# Fitting a helical minibinder to ArsD

This site on ArsD, the arsenical resistance operon trans-acting repressor from Bacillales, poses a problem of mixed chemistry. Hydrophobic side chains lie among charged residues and polar loops, so a binder must cover the former without stranding polar groups away from water. Every structure and effect on binding described here is a computed estimate, not a measurement.

Target sequence: MRKIEIFDPAMCCPTGICGPSIDPELIRISIAVNNLKNKGIDIVRYNLGNEPDAFVANEIIRKLLTEKGPDVLPVVLVDGEVIKEKGYPTNAELAELTGMTEEELSQKPKVRLSLNVKK

Starting binder, 70 residues: NHHHSSSLSDADEEEKIELINFLILLIRILTEHIKEIAAQSSSDAAKREIRRTKRRIRRLKRRLRKLIAQ

The predicted pose of the binder on its target:
Amino acid sequence: MRKIEIFDPAMCCPTGICGPSIDPELIRISIAVNNLKNKGIDIVRYNLGNEPDAFVANEIIRKLLTEKGPDVLPVVLVDGEVIKEKGYPTNAELAELTGMTEEELSQKPKVRLSLNVKK
Amino acid sequence: NHHHSSSLSDADEEEKIELINFLILLIRILTEHIKEIAAQSSSDAAKREIRRTKRRIRRLKRRLRKLIAQ
């Protein structure tokens, strides 16, 4: 089973909803990652503002940030290899990596009106 | 290269310098993030994010000081 790591830029939450504007791409990737985790896929996101130690611990991420600056984020690693810079994986890319269908990846949370994961 | 990592390893010293420089870079990036949040909002959510980010910067500064002291 492959390990997928997504290194996010500094932001207040994974969906960006708490920020000044709503980015549909952040909502899409948040839904996809949640669906992958629910299926037991080894996927994790690290937020630079919340988990800077994960960035310090990863030599490839250190080199990318040092060479290219924070605009290189997000960065996607699969089994420690960079597969994407400056973007999140698409649902087609995630399907290819994990064996899930795009329909499964886009499946909305059970609480369909608010996207809050639980009470 | 000699067998004594603490006094003779050029690779270990180079990695230490790289880590020092990276911690400095992260502190700068997070400090700029605080300025951006503050410029965009004075909400309670923005204030919480600023406080959280300040705590992370303080941790990074402690780690930086320890690394320099080695």

The binder's first helix lays mostly hydrophobic side chains against target Leu48, Phe55, Val56, Leu65 and Pro70. Its second helix brings arginines and a leucine to target Asn50, Pro52 and Asp53. Each variant is built on the incumbent, the best design so far, and compared with it.

(1) E18Y/T53V is a predicted gain for binding. On the first helix, Glu18 has no stable partner, whereas Tyr18 hydrogen-bonds to the backbone of target Arg62 and Lys63 and lies against both and Thr66. On the second, Val53 grazes target Gly49, where threonine makes no lasting contact. Binder Glu15 also gains a salt bridge to target Arg62, and binder His33 reaches target Met11. Either swap could be responsible, and both carry forward.

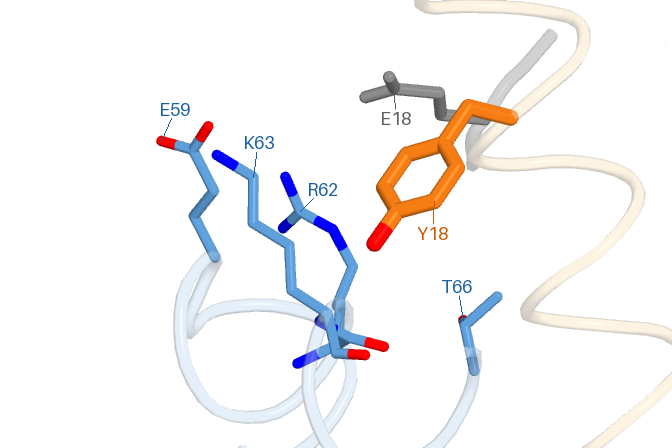
E18Y beside target Arg62, Lys63 and Thr66, with the old side chain gray, the new one orange and target residues blue. The close-ups each come from a single predicted structure, whose polar contacts are dashed; only those that persist from model to model count as bonds in the text.

(2) Variant L60H behaves in the prediction as a severely compromised binder. Leu60, on the second helix, rests on target Pro52; with histidine, the binder has no reliable placement. The proline ring probably needs a nonpolar partner.

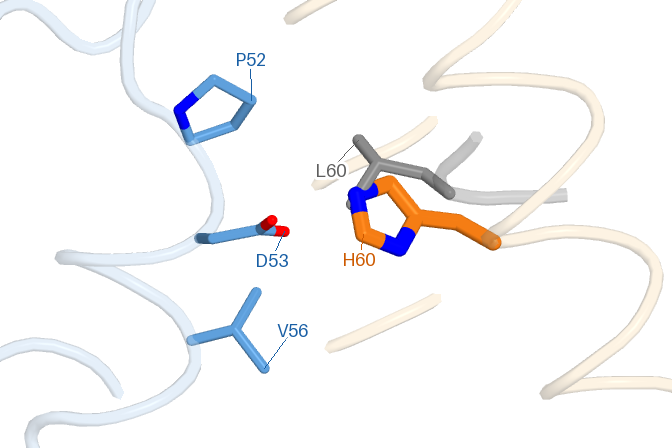
L60H beside target Pro52, Asp53 and Val56.

(3) Introduced into the binder, L23Y/E49M lowers the expected affinity. Tyr23 keeps leucine's contact with target Val56, and Met49 keeps glutamate's with target Cys12, but binder Arg63 loses its contact with Val56. The bulkier tyrosine may crowd that spot, though its effect cannot be separated from methionine's.

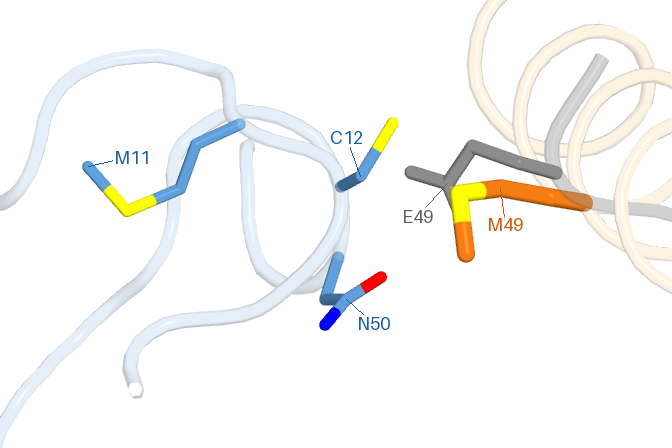
E49M beside target Met11, Cys12 and Asn50.

(4) According to the prediction, L19S/R52M binds far worse than the incumbent. Serine gives up Leu19's light touch on target Val56 and Arg62, while Met52 brushes target Cys12 in place of arginine's glancing contact with Asn50. Such faint contacts do not readily explain so large a loss.

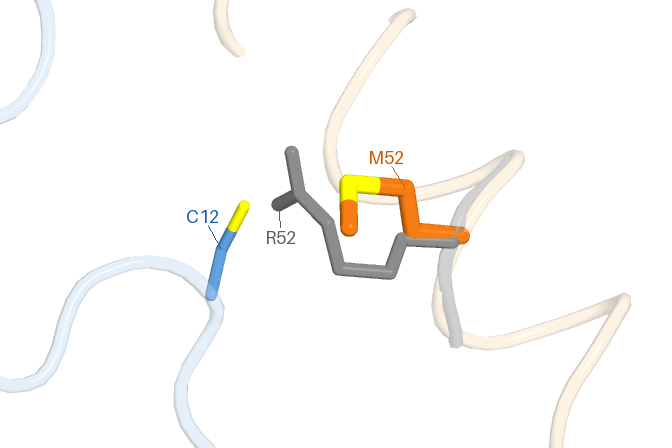
R52M beside target Cys12, with the old binder laid onto the new pose.

(5) F22H/H33M makes the binder far inferior to the incumbent in modelled binding. Phe22 normally nestles among target Phe55, Val56, Arg62 and Leu65, and His33 meets target Ala10 and Met11. The variant finds no convincing docked position. A smaller, polar ring in that largely hydrophobic patch is a plausible cause, but H33M may contribute.

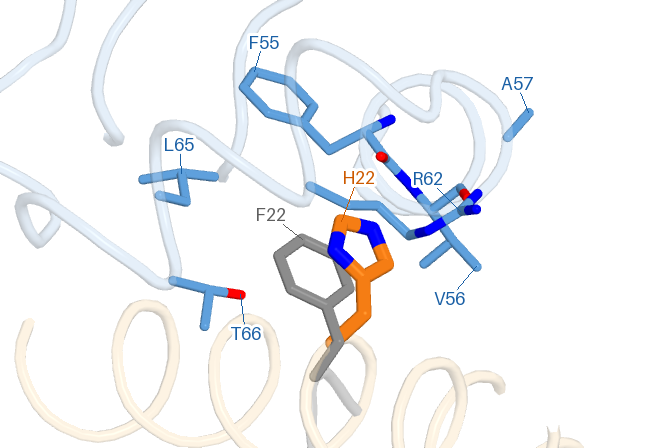
F22H among target Phe55, Val56, Arg62 and Leu65, with the variant laid onto the earlier pose.

(6) L25H/L60F in the binder: predicted to be much poorer than the incumbent. The two leucines cover target Leu65 and Pro52, respectively, and without them the binding geometry becomes uncertain. Phenylalanine is nonpolar, so position 60 may demand leucine's shape as well, although the polar His25 could equally explain the loss.

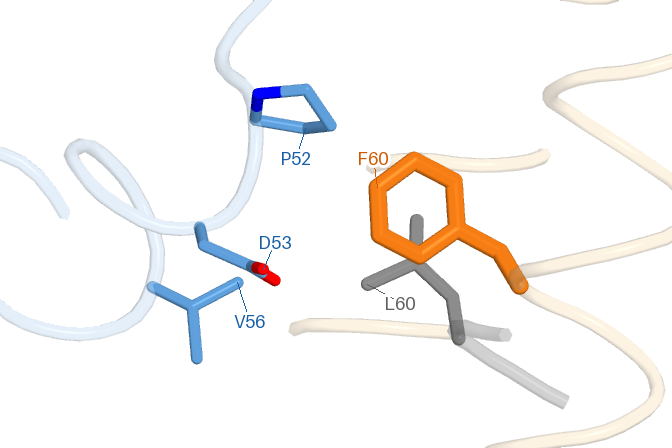
L60F beside target Pro52, Asp53 and Val56.

(7) As I read the prediction, R59E is a gain for binding. Arg59, on the second helix, forms a salt bridge with target Asp53, while Glu59 has no regular target partner, so the contacts do not explain the gain. Glutamate might ease repulsion within this arginine-rich helix. R59E joins the incumbent.

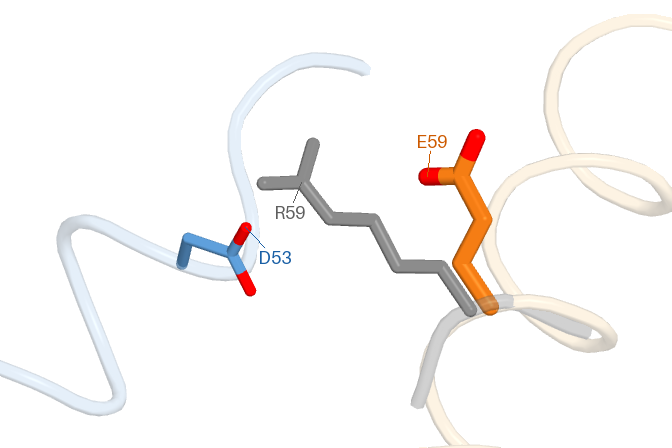
R59E beside target Asp53.

(8) Variant E15W is modelled as a compromised binder. Tryptophan on the first helix leans against target Arg62 but cannot reproduce Glu15's salt bridge to it. Binder Arg56 also loses a hydrogen bond to target Asn50. The new packing apparently fails to repay these polar losses.

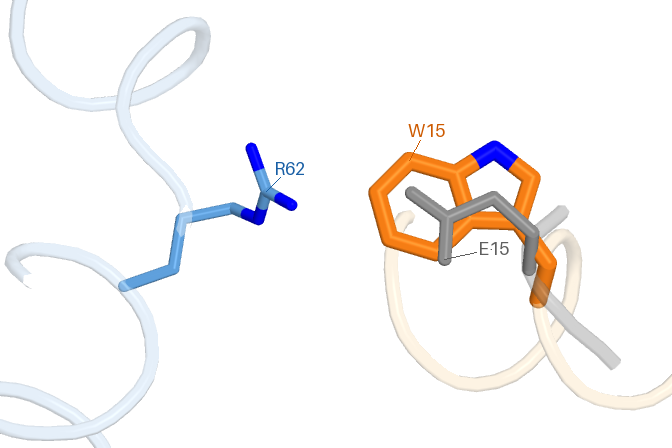
E15W beside target Arg62.

(9) Introducing R52S reduces the computed affinity. Binder Arg52 lies along target Asn50, which the short serine scarcely reaches, and binder Arg56 again loses a hydrogen bond to that asparagine. The long side chain may help hold the target loop in position for its neighbor.

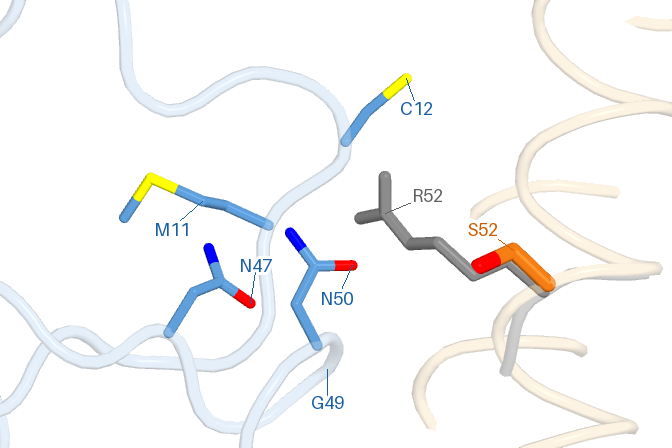
R52S beside target Cys12, Gly49 and Asn50.

(10) The Y18E/I37V variant is predicted to bind better than the incumbent. Restoring Glu18 removes tyrosine's contacts with target Arg62 and Lys63, and shortening Ile37 on the same helix removes its contact with target Cys18. Binder Glu15 also loses its salt bridge. These losses leave the gain unexplained, but suggest that Tyr18 is dispensable. Both swaps carry forward.

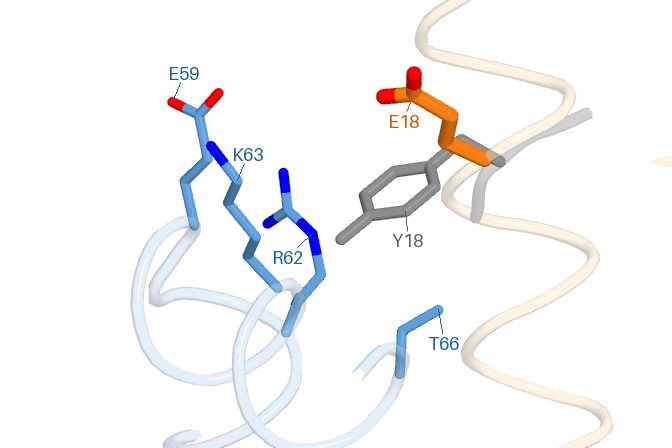
Y18E beside target Glu59, Arg62, Lys63 and Thr66.

(11) In terms of predicted binding, R63M makes the binder far inferior to the incumbent. Arg63, on the second helix, pairs with target Asp53, whereas methionine only skims Asp53 and Val56. With binder Arg59 already gone, this probably leaves the target's carboxylate without a positive partner.

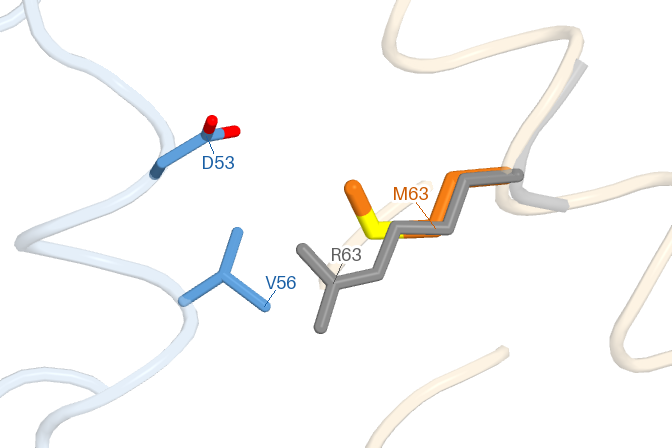
R63M beside target Asp53 and Val56.

(12) H33Y/I34V in the binder: expected to be on par with the incumbent. Tyr33 keeps histidine's contact with target Ala10 and adds Met11, while binder position 34 has no consistent partner either way. The larger ring seems tolerated, but neither swap is kept.

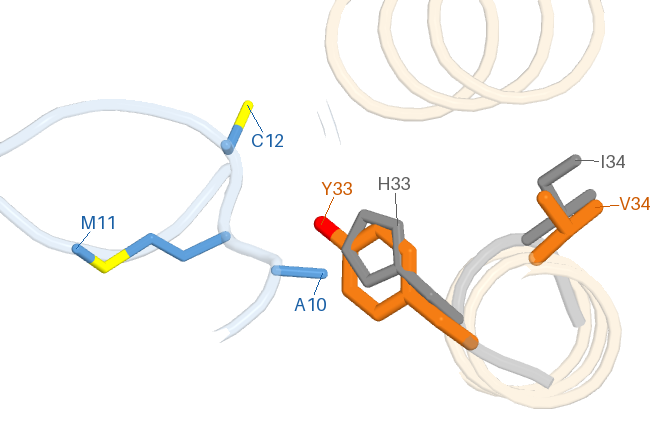
H33Y/I34V beside target Ala10, Met11 and Cys12.

(13) A45M is a non-event for predicted binding. Ala45, early in the second helix, just reaches target Ile17, while methionine settles against target Cys18. Extra packing on this peripheral loop seems to be worth little, and the incumbent stands.

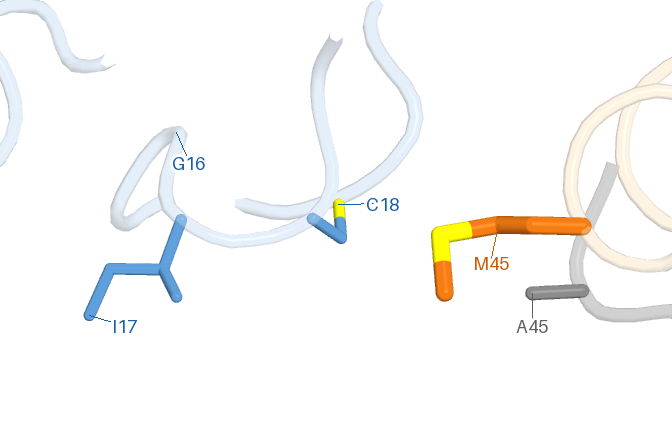
A45M beside target Gly16, Ile17 and Cys18.

(14) Variant L23M/E49D behaves as a weaker binder in the computation. Met23 still meets target Val56, but the shorter Asp49 contacts target Cys12, where Glu49 in this incumbent meets Ile17. Binder Leu25 also parts from target Leu65. That lost hydrophobic contact may matter, though either swap could cause it.

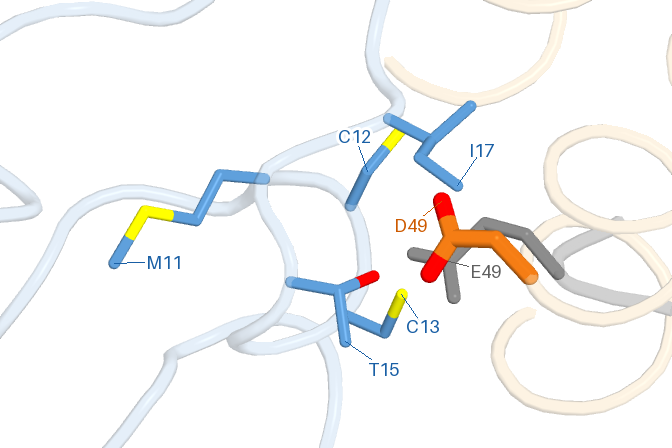
E49D beside target Cys12, Thr15 and Ile17.

(15) Introduced together, F22E/L26F gives a sharply lower predicted affinity. In the incumbent, Phe22 covers the patch around target Phe55 and Leu26 meets target Leu48; the variant cannot be placed with confidence. Burying a charge at position 22 is probably costly, and a larger ring at 26 may add crowding.

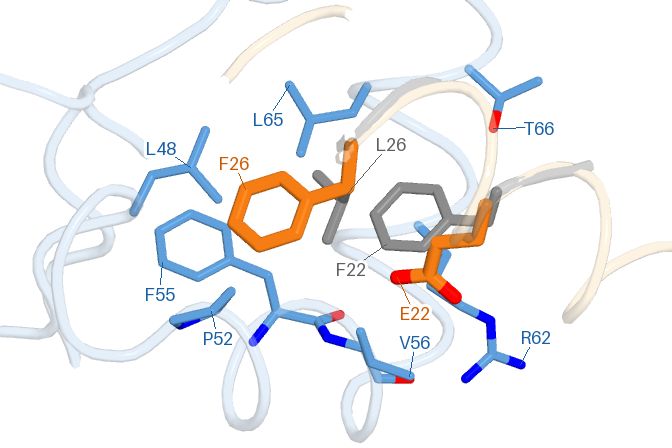
F22E/L26F among target Leu48, Phe55, Val56 and Leu65, with the variant laid onto the earlier pose.

(16) According to the prediction, A46M/R52T binds worse than the incumbent. Met46 loses alanine's faint contact with target Ile17. Thr52 only grazes target Gly49 and Asn50, replacing arginine's fuller contact with the latter. This echoes R52S, although A46M may share the blame.

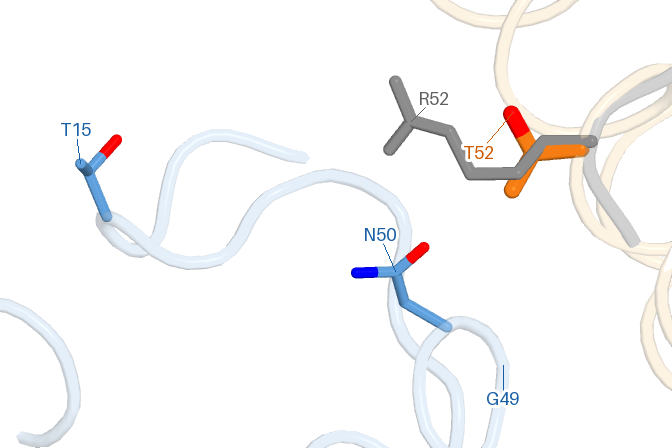
R52T beside target Thr15, Gly49 and Asn50.

The best design is variant 10, which differs from the start by I37V/T53V/R59E. It is predicted to bind far better than the starting binder, with a confidently modelled interface.

Final sequence: NHHHSSSLSDADEEEKIELINFLILLIRILTEHIKEVAAQSSSDAAKREIRRVKRRIRELKRRLRKLIAQ

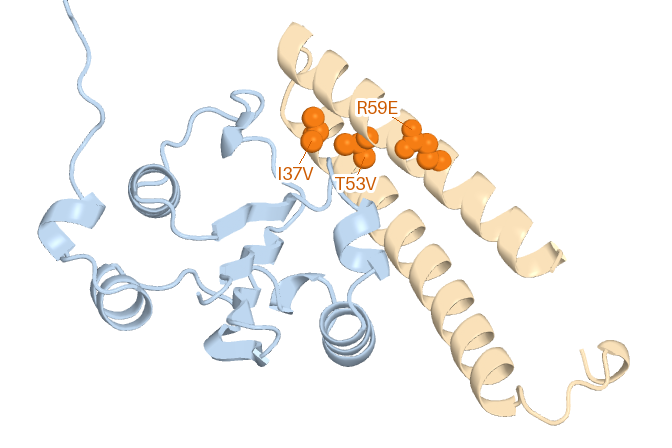
The final complex, with the target pale blue, the binder pale orange and side chains that differ from the start as orange spheres.

For this target, the predictions favor a hydrophobic first helix: aromatic Phe22 against target Phe55, Val56 and Leu65, supported by leucines at binder positions 23, 25 and 26. The evidence for these comes from paired swaps. Binder Ile29 and Leu30 extend that surface but are untested, and position 33 appears to accept histidine or tyrosine.

On the second helix, single swaps support Leu60 against target Pro52, a positive Arg63 opposite target Asp53, and a long Arg52 beside target Asn50, to which binder Arg56 hydrogen-bonds. Glutamate is favored over arginine at binder position 59, while the valines at 37 and 53 are supported only as members of pairs. The predictions argue against putting polar or charged groups in the hydrophobic center, shortening binder Arg52 or neutralizing binder Arg63, and they offer little reward for simply adding contacts at the rim.